# Designing a minibinder for a FAS1-like dehydratase domain

The starting design is a 90-residue minibinder, and its target is a FAS1-like dehydratase domain-containing protein.

Target: MEVQQLNGQELPTGEISVERWKAFLWADATRNDEDAYRYEERAAELGEDGQLVPPTLCQHVAFEATGGIEATLGQVSDDWKSGAALGQLRVEFHAPMHVDEPYRVTGEIANIEQKDGSQGKLTIITYAYEVTTTDDEPVYDLEADLILMDT

Starting design: GTVREERTYVISIPVPKKLLPKAQLLGEDVFLGDMLESIAFDDDGNLRDPDEMRELRSSLSDEELAAYAADGDYAVVRQVQDISLPVPEN

Predicted structure:
Amino acid sequence: MEVQQLNGQELPTGEISVERWKAFLWADATRNDEDAYRYEERAAELGEDGQLVPPTLCQHVAFEATGGIEATLGQVSDDWKSGAALGQLRVEFHAPMHVDEPYRVTGEIANIEQKDGSQGKLTIITYAYEVTTTDDEPVYDLEADLILMDT
Amino acid sequence: GTVREERTYVISIPVPKKLLPKAQLLGEDVFLGDMLESIAFDDDGNLRDPDEMRELRSSLSDEELAAYAADGDYAVVRQVQDISLPVPEN
């Protein structure tokens, strides 16, 4: 009952941009060989006005812009540090992100599911984020599953 | 019409073991904030040239990167990302 009352609860809205070095080093660290994530000259060859941000940075952008995961989990659990894990991320992009461009992020608790497991109760919380330009044009939607284990 | 490309990424993130409970949730933020930032900026706080960043990063194994950013032990946290991208109409 009390946990289900958190469905639809909004996270703080935020604004964020991705610095050039983050896109560069993330692409390099994840062995992405598309140099549009490293150099704006390559991005221009692909028709992009500015260096691109790797889509695999989607979680960083959404979580950091909306108060970070600590604030997010603090809403649902007092002891998340002892028994929480990140589950699956599901992302639908509508447009690419560019380095140094501001983006607006909103988020909410979209679903809460509780199950009995062999190690105790599991609570699976799905956070849903919407990322847009500052002109409200869609960029991507992200769902992130966070798993709380009863310890 | 609307054509989309579906990709599944498995991202392996080396993190210091002492940060592991946080890193199971925030692997990207630990990696970017606690590990990669030291490669991006020199000791005076200036942003390195991009080619210098790449050379420095390529000179380190994942183990050395974790040790470079933190004191010793590291672990690998894996994330699975299912990403749907629009494909430009031909």

The binder's second strand pairs with the target's strand from Leu89 to Phe93, placing binder Ile83 against target Pro55, Thr56, Val91 and Phe93. Its second and third helices cover the target helix bearing Trp21, Leu25 and Trp26, while its first helix reaches target Leu73, Trp80 and Leu86.

All structures and binding outcomes here come from prediction, and none has been measured. Each trial mutates the reference, meaning the best binder so far.

## Trial 1: S59I and Q81M

Q: Is this pair predicted to be beneficial, detrimental or neutral?

A: Beneficial, and the variant becomes the reference. On the binder's second strand, Met81 gives up glutamine's hydrogen bond to the target's Thr56 backbone but still lies against Thr56 and Leu89, where a nonpolar chain plausibly fits well. Loop position 59 makes no lasting contact either way, though nearby binder Arg57 gains a salt bridge to target Asp28. Neither mutation can be credited alone.

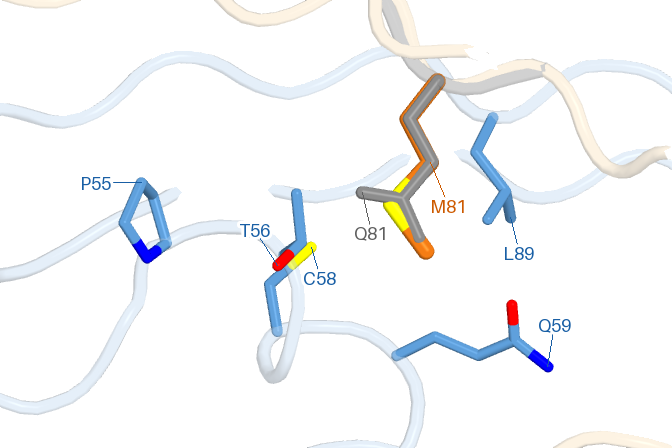
Q81M beside target Pro55, Thr56, Gln59 and Leu89, with the old side chain gray, the new one orange and target residues blue. Each close-up shows one of several predicted models, with close polar atoms joined by dashes; the text follows the consensus of the predictions, so the two can differ.

## Trial 2: G33A and P50E

Q: With these mutations, does the modelled binder hold on any differently?

A: Yes, it holds on better, and both are kept. Ala33, in the second helix, grazes target Trp26 and His60, which glycine did not. Glu50, in the third, loses proline's packing against target Phe24. Elsewhere, binder Gln24 gains a backbone hydrogen bond to target Leu86. Alanine may steady its helix, but the mutations' shares are unknown.

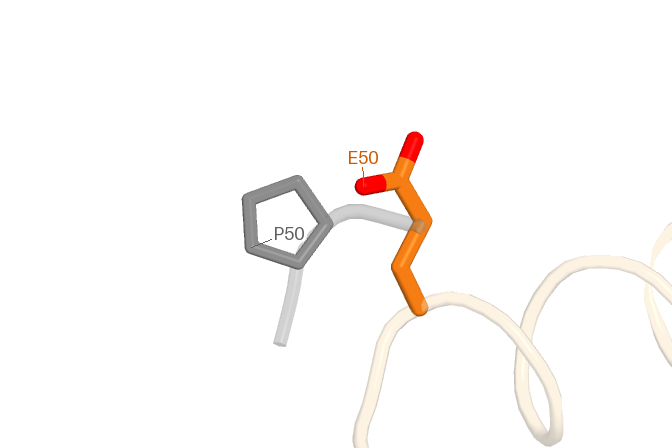
P50E, with the old binder laid onto the new pose and no target residue near enough to draw.

## Trial 3: Q24L

Q: Which is expected to bind more tightly, this variant or the reference?

A: The reference, by a wide margin. Gln24, in the binder's first helix, makes a backbone hydrogen bond with target Leu86, whereas leucine only brushes that residue. Leucine has the same backbone atoms, so the side chain presumably affects how the helix is seated.

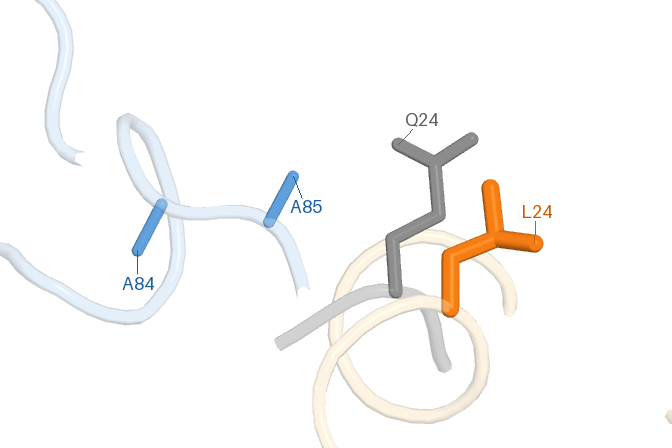
Q24L beside target Ala84 and Ala85.

## Trial 4: D82P and I83T

Q: Are these second-strand mutations predicted to strengthen or weaken binding?

A: To weaken it greatly. Thr83 keeps isoleucine's contacts with target Val91 and Phe93 but loses Pro55 and Thr56. Pro82 makes a backbone hydrogen bond with target Val91, which aspartate hardly touched. A smaller, polar residue probably fills the site at 83 poorly, although proline may also strain the strand.

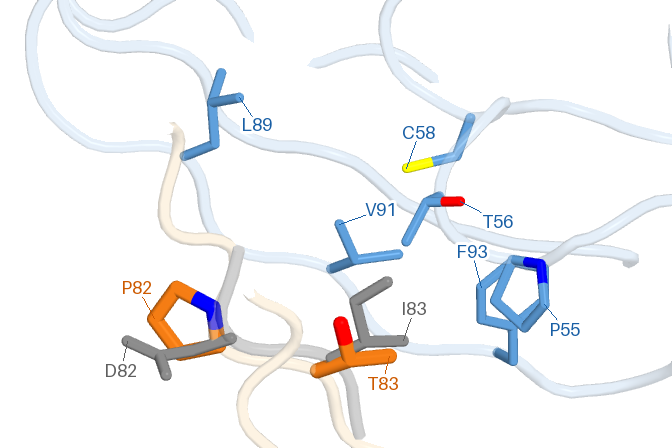
I83T and D82P near target Pro55, Thr56, Leu89, Val91 and Phe93.

## Trial 5: L36T and L47V

Q: How would you characterise the computed effect of these mutations on binding?

A: Strongly unfavourable. In the reference, Leu36 of the second helix rests on target Leu25 and Trp26, and loop residue Leu47 on target Trp21. The variant cannot be placed reliably, so its contacts are unknown. Both replacements are shorter and may leave this hydrophobic face poorly covered.

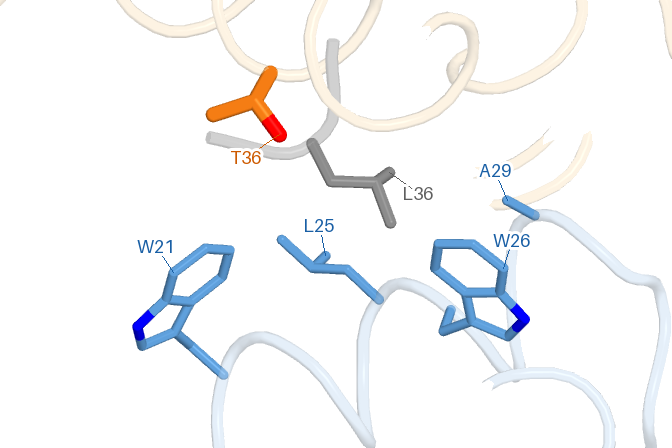
L36T laid onto the earlier design's pose, beside target Trp21, Leu25, Trp26 and Ala29.

## Trial 6: D29N and L65P

Q: Which label fits the prediction for this pair: beneficial, detrimental or neutral?

A: Detrimental. Asn29, in the second helix, still lies against target Trp26 and Gln59 but lacks aspartate's hydrogen bond to Gln59. Pro65 loses leucine's faint contact with target Arg31 and may distort the fourth helix. The backbone bond from binder Leu60 to Arg31 also disappears. Either mutation could be responsible.

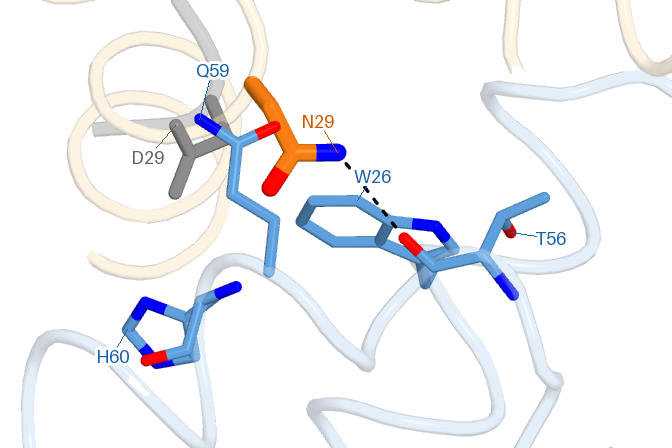
D29N among target Trp26, Thr56, Gln59 and His60.

## Trial 7: S12P and E28A

Q: If we swap these in, is the binder's hold expected to change?

A: Yes, it improves, and this variant becomes the reference. Position 12, on the first strand, only skims target Ala29 as serine or proline. Position 28, in the second helix, has no persistent contact as glutamate or alanine. Binder Asp29 gains packing against target His60, but the contacts leave the improvement largely unexplained.

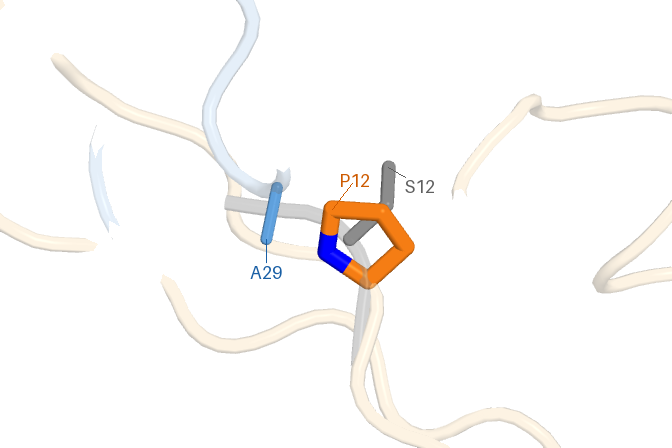
S12P beside target Ala29.

## Trial 8: L25M and L32F

Q: Does this variant or the reference have the tighter predicted binding?

A: The reference, by far. Met25, in the first helix, meets target Leu73, Trp80 and Ala84, just as leucine does. Phe32, in the second, likewise keeps target Trp26 and Ala29. Unchanged partners do not explain the drop, though flexible methionine or bulky phenylalanine may fit less well.

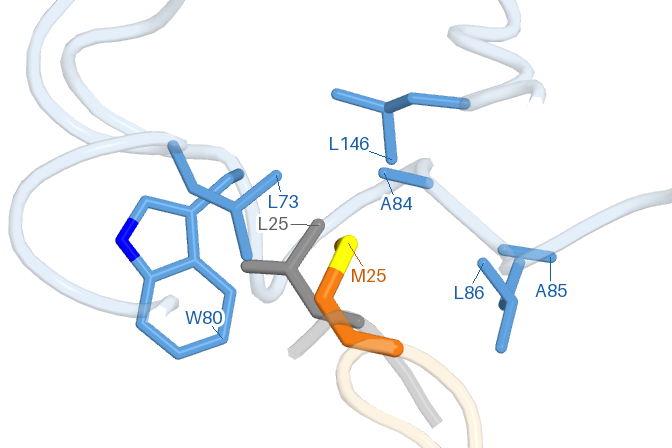
L25M among target Leu73, Trp80, Ala84 and Leu86.

## Trial 9: E37Q and E50D

Q: Should we predict stronger or weaker binding from these mutations?

A: Much weaker, with no trustworthy placement for the variant. In the reference, Glu37 of the second helix lies against target Trp21, and Glu50 now forms a salt bridge with target Arg20. Glutamine removes a charge near target Lys22, and aspartate shortens the reach toward Arg20. Either change might matter.

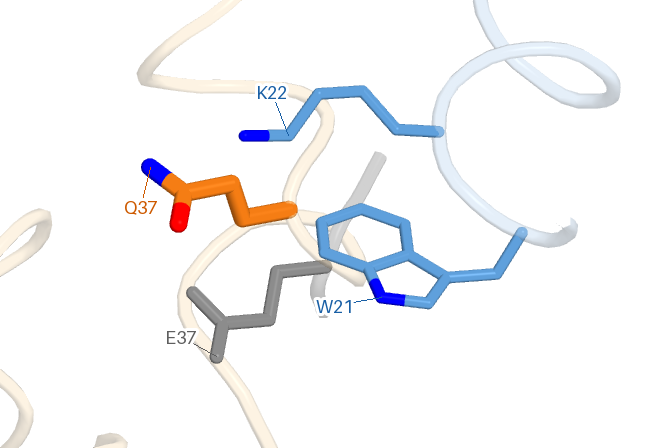
E37Q beside target Trp21 and Lys22.

## Trial 10: P12M and D82L

Q: What is the modelled effect of this pair on binding?

A: Essentially neutral, so the reference stays. Met12 loses proline's light touch on target Ala29. Leu82 keeps the backbone hydrogen bond to target Val91 and adds one to Leu89. Position 82 binds through its main chain, which may explain why such a different side chain is tolerated.

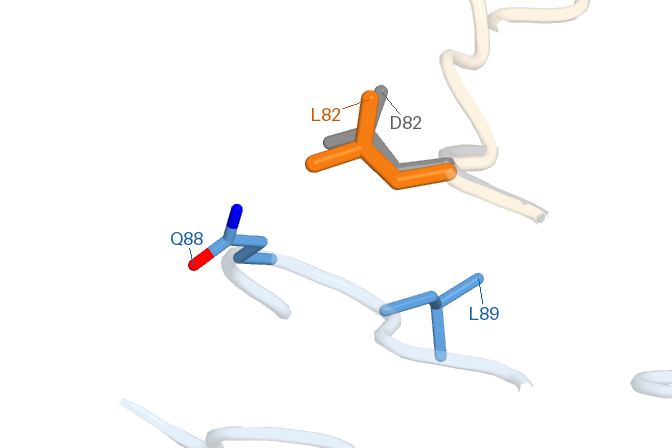
D82L beside target Gln88 and Leu89.

## Trial 11: L32Y

Q: Is this mutation computed to be beneficial, detrimental or neutral?

A: Detrimental. Tyrosine contacts target Trp26 and Ala29, as leucine does. However, binder Asp29 loses its hydrogen bond to target Gln59, which instead bonds to the backbone of binder Leu26. The larger ring may disturb the neighbouring polar contacts.

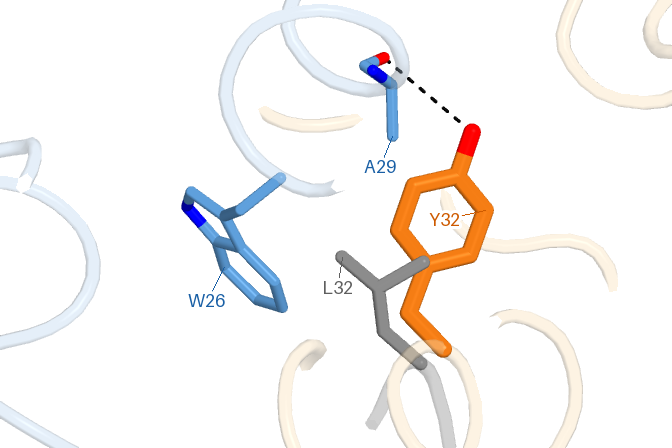
L32Y against target Trp26 and Ala29.

## Trial 12: S58P

Q: Does this loop mutation alter the binder's predicted grip?

A: Yes, it grips better and becomes the reference. Serine has no settled contact, whereas proline packs against target Asp28. Binder Ala33, Glu50 and Met53 gain packing on target His60, Phe24 and Trp21 respectively, although binder Arg57 loses its salt bridge to Asp28. Proline may fix the loop in a shape that seats the helices well.

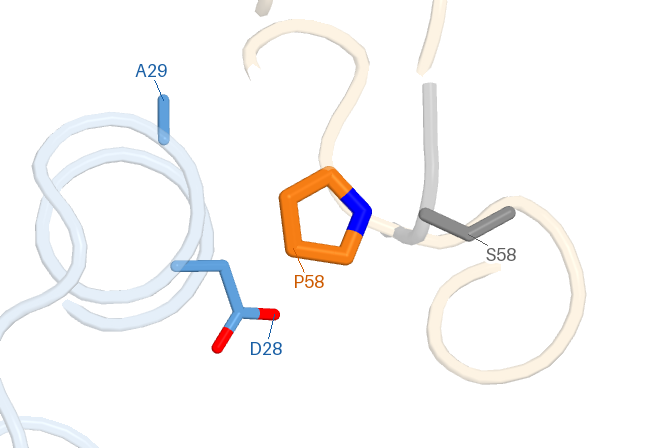
S58P near target Asp28 and Ala29, with the old binder laid onto the new pose.

## Trial 13: L36F and I83V

Q: Which should bind more tightly in the model, this variant or the reference?

A: The reference, and the gap is large. Phe36 keeps leucine's partners, target Leu25, Trp26 and Ala29. Val83 loses target Pro55 and Thr56, as threonine did. That repeated loss suggests isoleucine's length matters, although neither mutation at 83 is tested alone and Phe36 may also crowd its site.

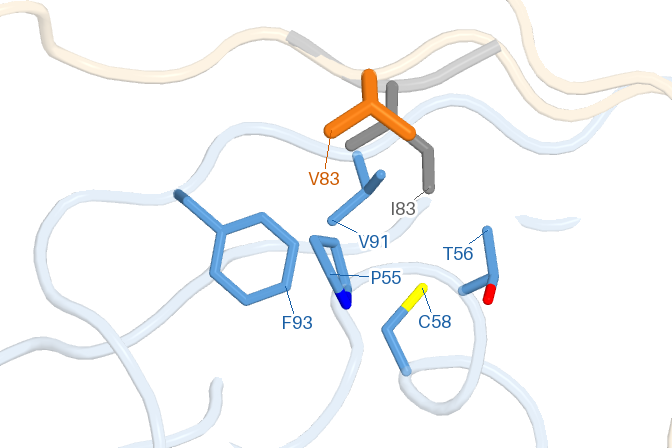
I83V among target Pro55, Thr56, Val91 and Phe93.

## Trial 14: E50S and R54M

Q: Do these third-helix mutations strengthen or weaken predicted binding?

A: Neither; it stays about the same, and the reference stands. Ser50 loses the salt bridge to target Arg20 and the packing on target Phe24. Met54 takes up Phe24, whereas arginine merely brushed target Tyr39, and binder Arg57 regains its bridge to target Asp28. The gains may offset the losses, so the Arg20 bridge appears dispensable here.

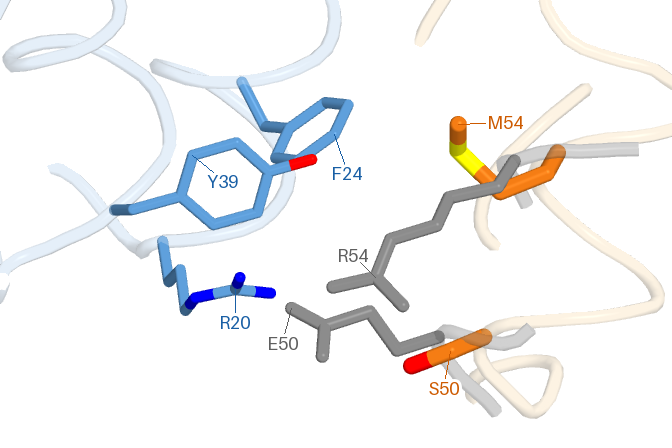
R54M and E50S near target Arg20, Phe24 and Tyr39.

## Trial 15: L32F and R54H

Q: How would you describe this pair's expected effect on binding?

A: Unfavourable. Phe32 adds target Ala29 to leucine's contact with Trp26, and His54 trades arginine's slight touch on target Tyr39 for a hydrogen bond to Asp28. Meanwhile, binder Leu26 loses its packing on target Glu70, and binder Ala33 on target His60. As with tyrosine, a ring at 32 may displace its neighbours, though His54 could contribute.

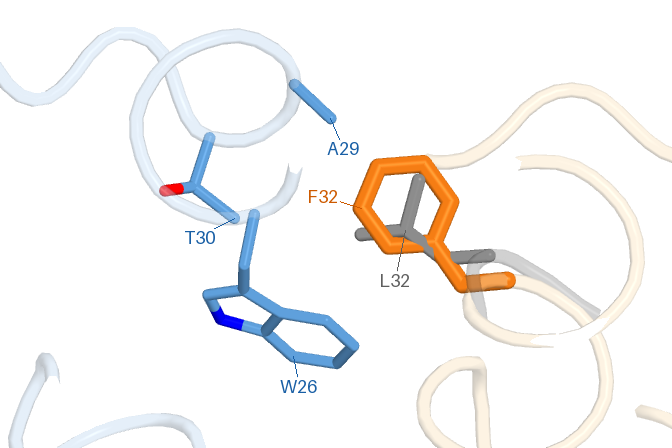
L32F beside target Trp26, Ala29 and Thr30.

## The resulting design

The best design comes from trial 12 and carries S12P, E28A, G33A, P50E, S58P, S59I and Q81M. Its interface is modelled with confidence, and its predicted binding is far better than the starting design's.

Final design: GTVREERTYVIPIPVPKKLLPKAQLLGADVFLADMLESIAFDDDGNLRDEDEMRELRPILSDEELAAYAADGDYAVVRQVMDISLPVPEN

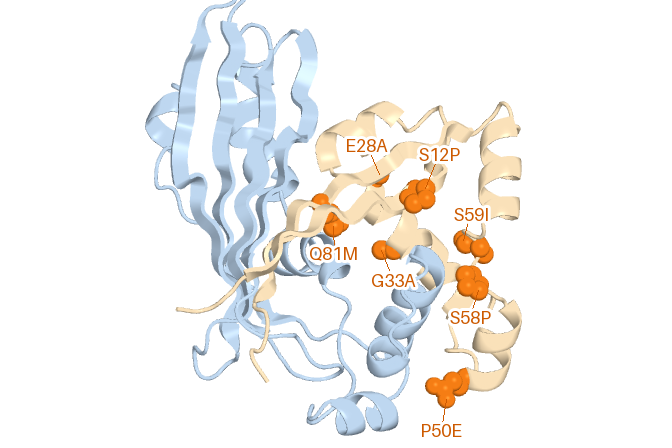
The whole final complex, with the target pale blue, the binder pale orange and side chains that differ from the start as orange spheres.

## What this target wants

The predictions favour a binder strand paired with target Val91 and Phe93, with Ile83 long enough to reach target Pro55 and Thr56, and nonpolar Met81 against target Leu89. Binder position 82 tolerates aspartate or leucine.

Over target Trp21, Leu25 and Trp26, they favour leucines at binder positions 32, 36 and 47, with Glu37 retained. They also favour binder Gln24 beside target Leu86, Leu25 against target Leu73 and Trp80, Asp29 bonded to target Gln59, small Ala33 against target His60, and Pro58 against target Asp28.

The changes to avoid are leucine at binder position 24, aromatic rings at 32, and shorter side chains at 36, 47 and 83. Only Q24L and L32Y show their predicted cost in isolation; the other warnings rest on paired mutations.